# Side-chain swaps in a minibinder against a winged helix protein

The target was a winged helix DNA-binding protein from Anaerolineae.

Target sequence: MTGLEPSREERVKAIHDAFIALMWISKRQFAHRLQAFGLTQPQFMTLATLTAHREACTMSDLIHVTFQDAPTMTGVIDRLVKMKLVERTRTETDRRVVLVQATPAGFELVKQIEEQTLCDATNGFASLTDEELSALEQLLRFILRMHLRRTLSSSEADLEAELEKLKLFGRDLIHYAKLEQDKMNSQESS

Starting binder: SDRDRLIIAMIEYYISIREHGPSDPETKELADLVQRLAKKLGVKNPAELSDDMSFFFSFFFIF

A model of the two together, with the target as the first chain:
């Protein structure tokens, strides 16, 4: 029986359990949010992939990079075309090649989903001080570094290079959150 | 472990999609790496990998 304070081992277990719970809750909440926009997760993943870059891509490249089989991807694209979020075109040089790209409506829908998600996240963190946000960021970076060290088991240069890639990933997310907060503050002041 | 390597490869794949697009050779090489690591881990159901990818993308819409 523990005393008034949990042991270090009990605290680590609680943190681990919280991560598991957060993963389950986050996945369910995201699927529910997509439903409000009329999308399934495979449909959103495909649309997000197409909007990440403005160039049309072949069905073959799309199937390759989304880990879907051809019948499944064809069904997803058919649905997205019916929703007017994606269109098929053919090249002028080889009309047997089908190209797929997001429409302006497709780009706008992904943007709306991203903006709403970021706004909800920013509001969720609104009660934290800058010091608390910095502490959370540093602890998450520690966890990332711990996992990279176990995975790479190579030179510190390799570890730092991979960590730098993850910083760009995290930096983009933190940058967007700060930008949206600045917009909110400016609209109140201006 | 091979699971940790899969997670890192998935992150690099996502970054490559956003930086280079789905048609880029680097993005396709990263997609191949993700598939090979998943297979090495004995993933019997491609839906398990697809669920992991969907959950991974979810992090950008929670935070």
């Amino acid at each position: 029986m523990t005393g008034l304070e949990p042991s270090r081992e009990e605290r680590v277990k609680a943190i681990h359990d919280a991560f598991i719970a957060l993963m389950w809750i986050s996945k369910r909440q995201f699927a529910h949010r997509l439903q409000a926009f009329g999308l399934t997760q495979p449909q959103f993943m495909t649309l997000a992939t197409l909007t990440a870059h403005r160039e049309a891509c072949t069905m073959s490249d799309l199937i390759h990079v989304t880990f879907q089989d051809a019948p499944t991807m064809t069904g997803v694209i058919d649905r997205l075309v019916k929703m007017k979020l994606v269109e098929r075109t053919r090249t002028e040089t080889d009309r047997r090649v089908v190209l797929v790209q997001a429409t302006p409506a497709g780009f706008e829908l992904v943007k709306q989903i991203e903006e709403q998600t970021l706004c909800d996240a920013t509001n969720g963190f609104a009660s934290l001080t800058d010091e608390e946000l910095s502490a959370l960021e540093q602890l998450l970076r520690f966890i990332l570094r711990m996992h990279l060290r176990r995975t790479l088991s190579s030179s510190e240069a390799d570890l730092e290079a991979e960590l730098e890639k993850l910083k760009l990933f995290g930096r983009d997310l933190i940058h967007y959150a700060k930008l949206e907060q600045d917009k909110m503050n400016s609209q109140e002041s201006s | 472990s091979d699971r940790d390597r899969l997670i890192i490869a998935m992150i690099e794949y996502y970054i490559s999609i956003r930086e280079h697009g789905p048609s880029d050779p680097e993005t396709k090489e990263l997609a191949d790496l993700v598939q090979r690591l998943a297979k090495k881990l004995g993933v019997k159901n491609p839906a398990e990998l697809s669920d992991d990818m969907s959950f991974f993308f979810s992090f950008f819409f929670i935070f």

All structures and effects on binding described here came from computation rather than measurement.

## Trial 1: Q to R at position 35, F to R at position 61

Arginines entered the binder's second and third helices. The starting design could not be placed reliably, so the old residues' contacts were unknown. Predicted binding improved, and the variant became the baseline.

Binder R35 lay against target H64 and F67 and hydrogen-bonded to the H64 backbone. Binder R61 formed a salt bridge with target E114 and hydrogen bonds to T51 and the A48 backbone. Either arginine may have anchored the pose.

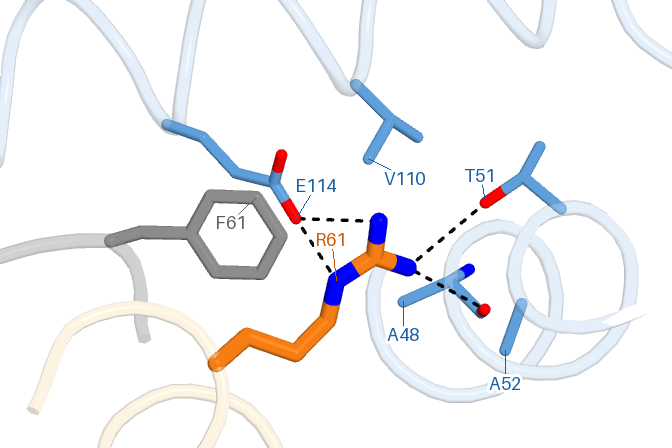
F to R at position 61, superimposed near target A48, T51 and E114, with the old side chain gray, the new one orange and target residues blue. Throughout, dashed lines are the polar contacts of just the one model drawn; the discussion ignores those that don't recur across predictions.

## Trial 2: D to E at position 52, F to Q at position 60, R to A at position 61

In the binder's third helix, D52 had paired with target K27, F60 had touched F169, and R61 had bridged to E114. The variant scored as inferior and had no dependable pose. Losing the arginine's charge and hydrogen bonds was one plausible cause among the three swaps.

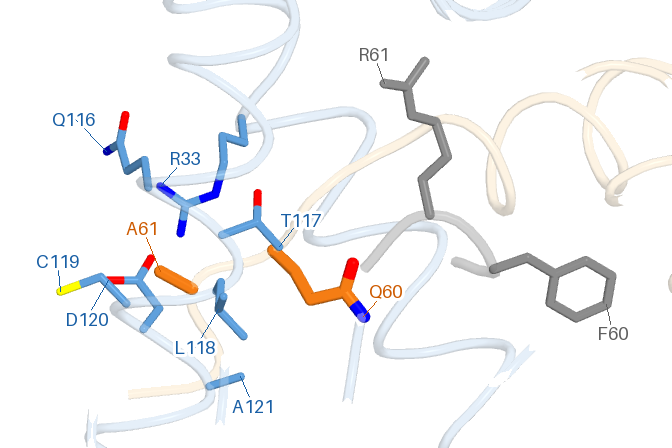
R to A at position 61 and F to Q at position 60, superimposed near target T117 and L118.

## Trial 3: E to K at position 12

This swap reversed a charge in the binder's first helix, where E12 had formed a salt bridge with target K165 but also sat near the like-charged E162. Predicted binding was essentially unchanged, and the swap was not kept. The lysine only grazed target E162, so a lost attraction and a relieved repulsion may have cancelled.

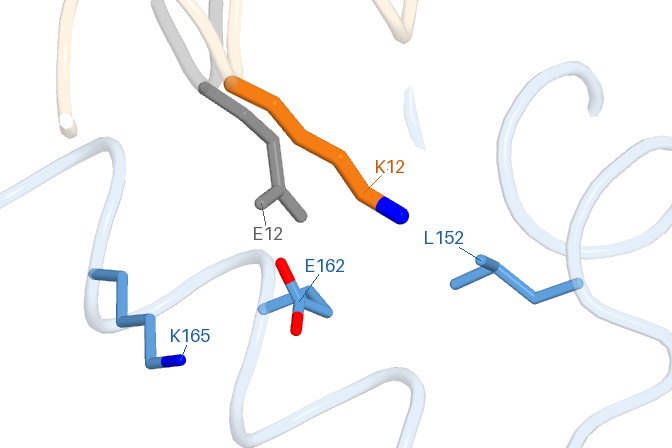
E to K at position 12, with target E162 and K165.

## Trial 4: S to N at position 23, P to F at position 46

The binder's loop residue S23 had hydrogen-bonded to target D61, while P46, in the third helix, had brushed target F67. By the model, the variant was less likely to bind. Its placement was too uncertain to tell whether a disturbed loop bond or the bulky new ring was responsible.

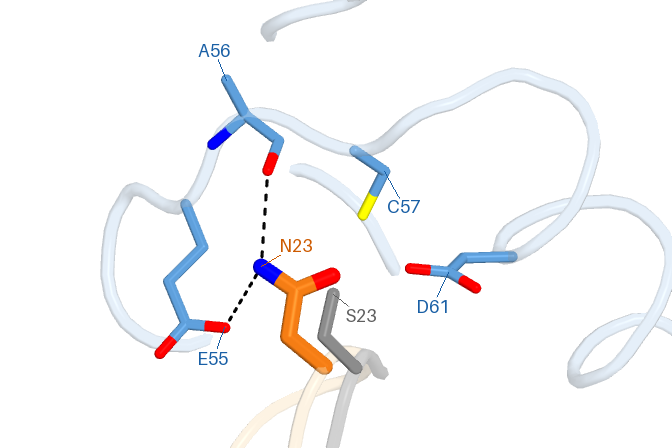
S to N at position 23, with target C57 and D61.

## Trial 5: I to L at position 62

Near the end of the binder's third helix, I62 had rested on target F30 and T117. Its isomer was superior by the score and entered the baseline. The leucine met target E114 and T117 instead. Branching farther from the backbone, leucine generally suits helices better and may have fitted this surface more easily.

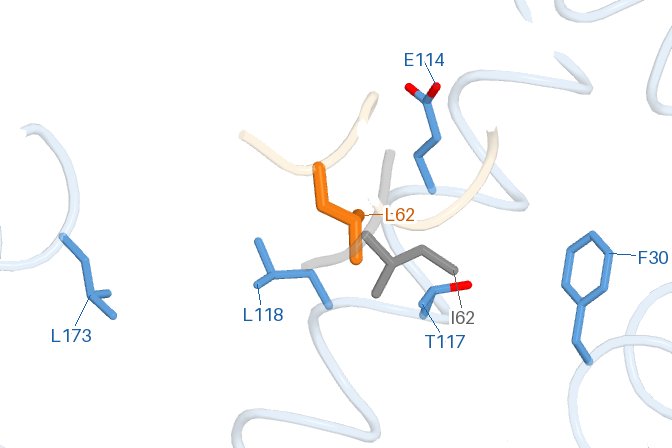
I to L at position 62, with target F30, E114 and T117.

## Trial 6: G to H at position 21

This swap added a ring to the binder's loop, where G21 had scarcely reached target H53 and E55. Predicted binding was reduced. The histidine made new contacts with target H53, E55, A56 and C57, but binder S23 lost its bond to D61. Glycine may have allowed a loop shape worth more than the added contacts.

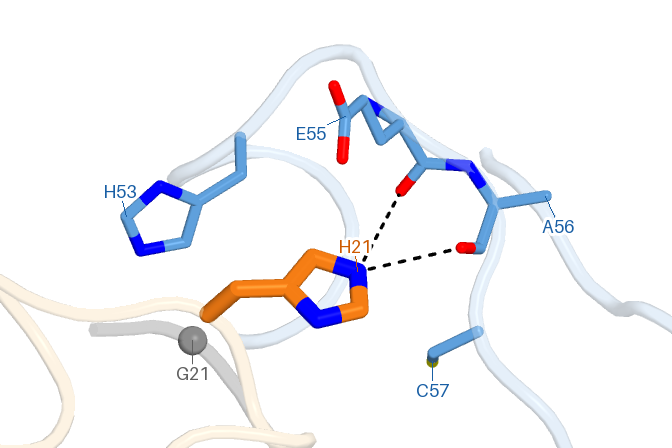
G to H at position 21, with target H53, E55, A56 and C57.

## Trial 7: D to T at position 4, S to L at position 54, R to Q at position 61

Binder D4 had hydrogen-bonded to target T151, S54 to the Q41 backbone, and R61 had paired with E114. The variant was predicted to bind much more weakly.

The threonine preserved its bond, but the leucine only packed against target F30 and Q41, and the glutamine lay on T117 without a salt bridge. Either polar loss could have mattered.

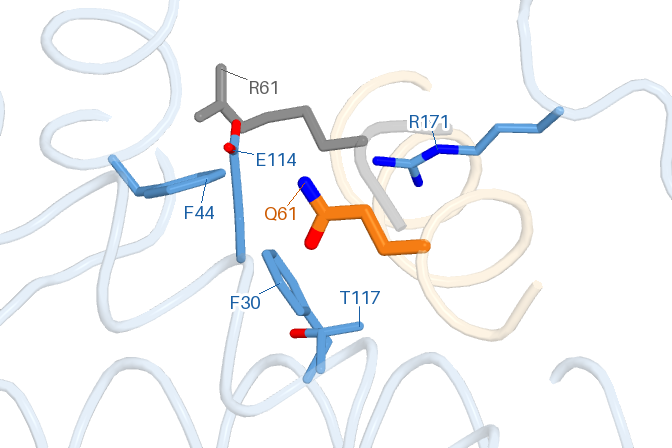
R to Q at position 61, superimposed near target E114 and T117.

## Trial 8: E to Y at position 19, K to N at position 28

Binder E19 had lightly touched target H53, while K28, in the second helix, had lain against H64 and formed a salt bridge with D61. The variant was far inferior by the score, and no reliable pose emerged. Short, neutral asparagine could not have replaced the salt bridge, though the tyrosine may also have contributed.

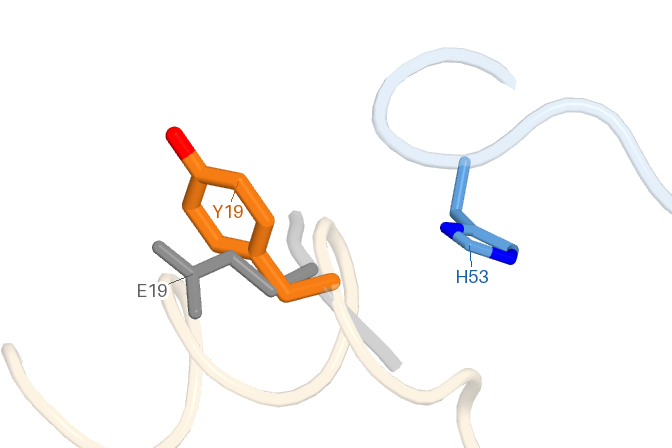
E to Y at position 19, superimposed near target H53.

## Trial 9: Y to W at position 13, L to A at position 49, R to Y at position 61

Binder Y13 had contacted target M45, V65 and F67, L49 had also leaned on F67, and R61 had paired with E114. Predicted binding fell sharply.

The pose shifted, the tryptophan missed target M45, and neither the alanine nor the new tyrosine held a stable contact. Thinner hydrophobic packing and the missing charge were both possible causes.

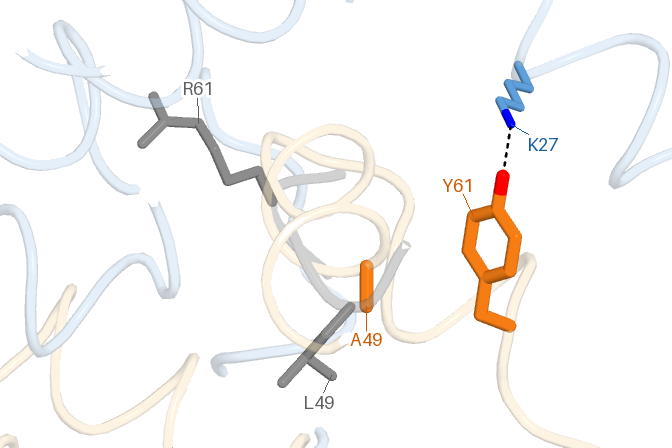
R to Y at position 61 and L to A at position 49, superimposed near target K27.

## Trial 10: Y to Q at position 13, S to N at position 50, S to A at position 54

Binder Y13 had packed against target M45, V65 and F67, while S50 and S54 had hydrogen-bonded to target Q68 and Q41, respectively. The model rated the variant much less likely to bind.

The glutamine kept the tyrosine's bond to the target V65 backbone but packed only on F67, and both serine bonds vanished. These losses probably added up, although none was tested alone.

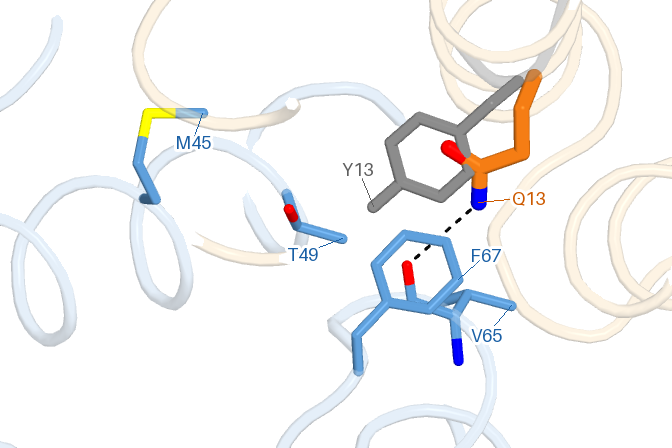
Y to Q at position 13, with target M45, V65 and F67.

## Trial 11: P to D at position 46, S to H at position 58, F to Q at position 63

Binder S58, in the third helix, had touched target F30 and F44, while P46 and the terminal F63 had only skimmed F67 and D172, respectively. Predicted binding improved greatly, and all three swaps joined the baseline.

The histidine spanned target F30, F44, I113, E114 and T117 and hydrogen-bonded to T117. Its polar ring plausibly filled space that serine had left empty. Credit remained uncertain, since the glutamine also gained contact with target L168, while the aspartate stayed marginal.

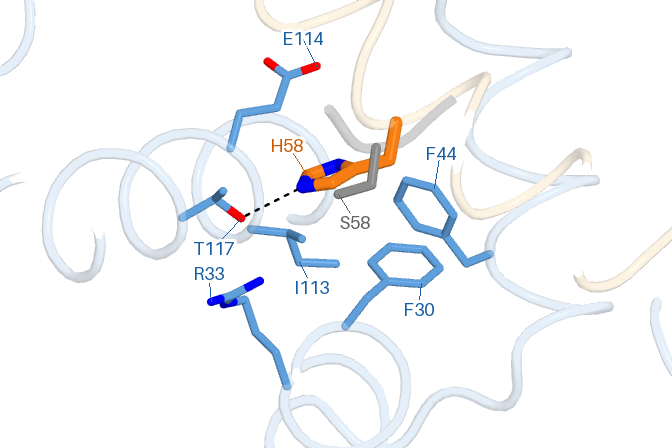
S to H at position 58, with target F30, F44, I113, E114 and T117.

## Trial 12: M to V at position 53, H to Q at position 58

Binder M53 had rested on target F67, and H58 had occupied the site between F30, F44 and T117. Predicted binding was greatly reduced.

The glutamine hydrogen-bonded to target R33 and T117 but lost I113 and E114, while the valine added M45. A flexible amide may have filled the site less well than a ring, or valine may have strained the helix.

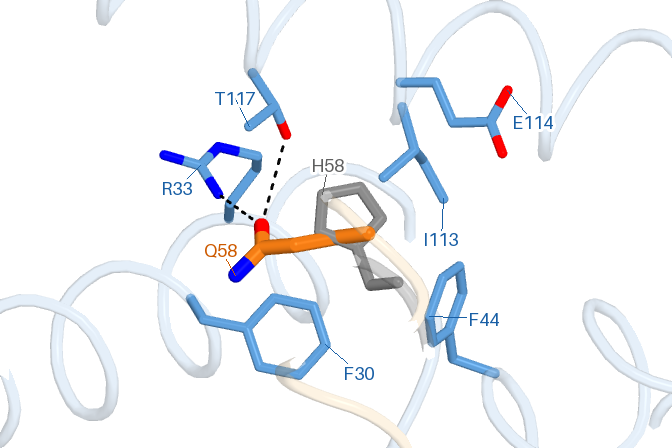
H to Q at position 58, with target F30, R33, F44 and T117.

## Trial 13: I to Y at position 11, M to F at position 53

Aromatic rings replaced binder I11, which had touched target L166, and M53, which had touched F67. The variant scored far below the baseline. The tyrosine added contact with target K165 and the phenylalanine with M45, so the contacts did not explain the decline.

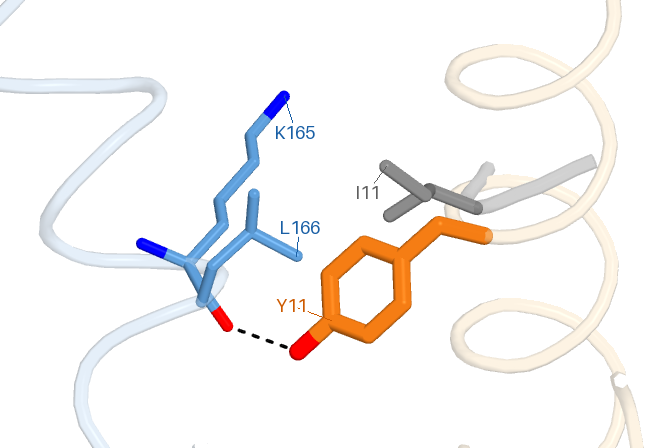
I to Y at position 11, with target K165 and L166.

## Trial 14: G to N at position 21, D to L at position 51

Binder G21 had grazed target H53 and E55, and D51 had held Q41 through packing and a backbone hydrogen bond. Much weaker binding was predicted.

The leucine kept those contacts and the asparagine bonded to the target E55 backbone. As with histidine at position 21, however, binder S23 released target D61, again suggesting a disturbed loop. The leucine's share was unknown.

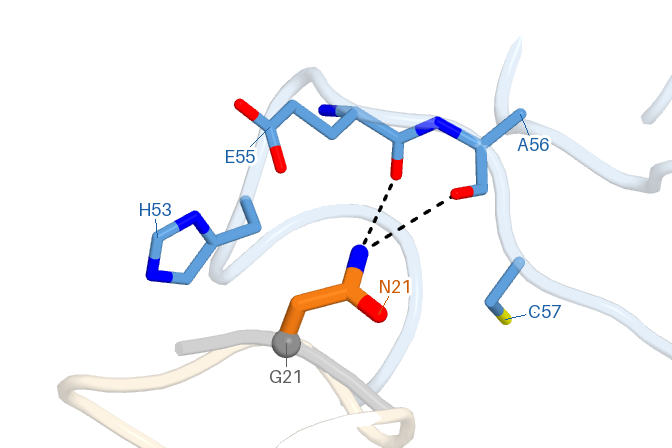
G to N at position 21, with target H53 and E55.

## Trial 15: F to Q at position 56, L to I at position 62

Binder F56 had covered target M23, and L62 had met E114, T117 and L118. By the model, binding became less likely. The isoleucine touched the same residues, but the glutamine found no lasting partner. Both lost hydrophobic cover and the return to isoleucine, already inferior here, may have contributed.

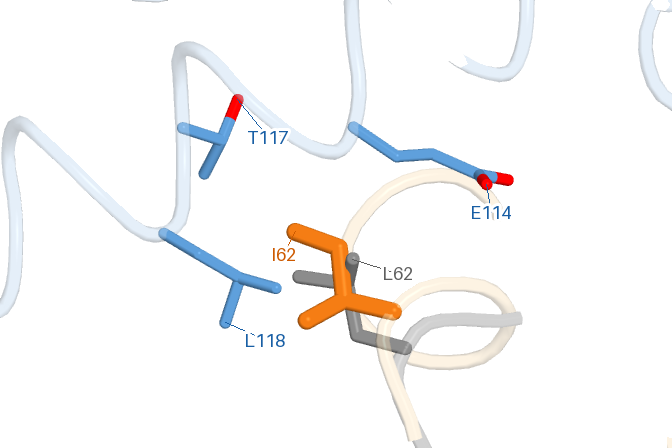
L to I at position 62, with target E114, T117 and L118.

## Trial 16: I to H at position 17

In the binder's first helix, I17 had nestled against target T49 and V65. This lone swap reduced predicted binding severely. The histidine kept only T49, and binder T27 and A31 also lost target V65. A polar ring apparently disrupted a snug hydrophobic cluster.

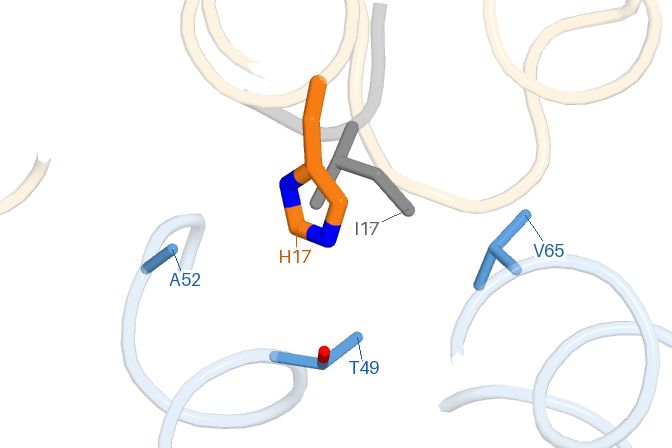
I to H at position 17, with target T49, A52 and V65.

## Trial 17: H to N at position 20

Binder H20, at the end of the first helix, had made only glancing contact with target H53 and E55. Predicted binding held about level, and the baseline was retained. The asparagine was equally peripheral, which probably explained the tolerance.

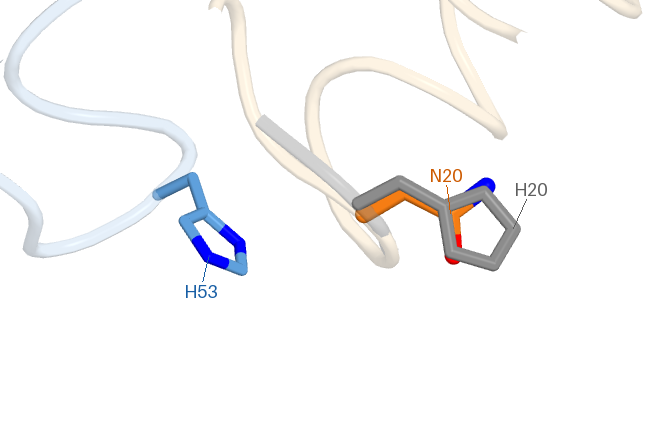
H to N at position 20, with target H53.

## Trial 18: E to I at position 19, M to F at position 53

Binder E19 had lain at the edge of target H53, and M53 against F67. The variant was far inferior by the score.

The isoleucine's backbone bonded to target H53, replacing a bond from binder R18. The phenylalanine again reached target M45, while binder Y13 lost it. Crowding was possible, but neither swap was isolated.

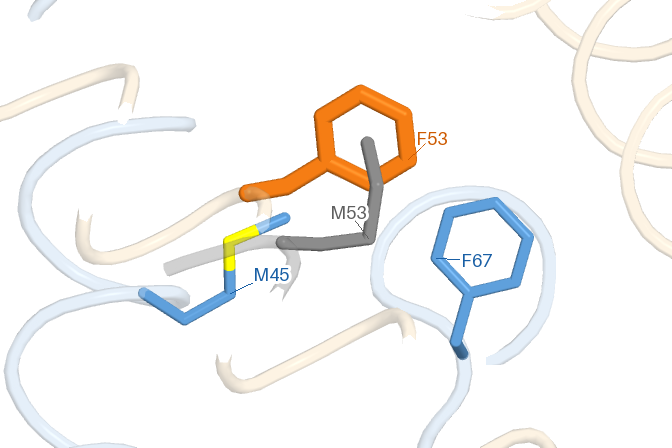
M to F at position 53, with target M45 and F67.

## The resulting design

The best design came from trial 11 and carried R35, D46, H58, R61, L62 and Q63. It had a confidently modelled interface and was predicted to bind far more tightly than the start.

Final binder: SDRDRLIIAMIEYYISIREHGPSDPETKELADLVRRLAKKLGVKNDAELSDDMSFFFHFFRLQ

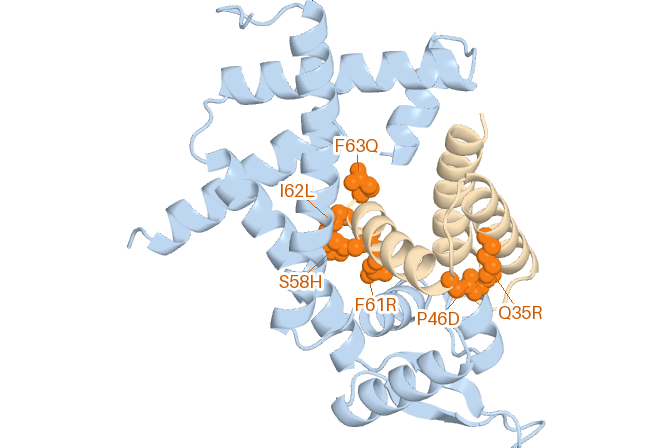
The final complex, with the target pale blue, the binder pale orange and side chains differing from the start as orange spheres.

## What the target wants from a binder

The predictions favored hydrophobic cover over target M45, T49, V65 and F67, supplied by binder Y13, I17, L49, M53 and F57, with F55 and F56 over target M23. Around target E114 and T117, they favored a polar ring at binder position 58, leucine at 62 and arginine at 61. Binder R35 beside target H64, K28 and S23 beside D61, and the small polar S50 and S54 completed the favored arrangement.

Single swaps argued against histidine at binder positions 17 and 21 and isoleucine at 62, while positions 12 and 20 tolerated the swaps tried. Combined swaps suggested, less certainly, avoiding the loss of R61, Y13 or G21, and valine or phenylalanine at 53. Extra contacts alone did not ensure better predicted binding.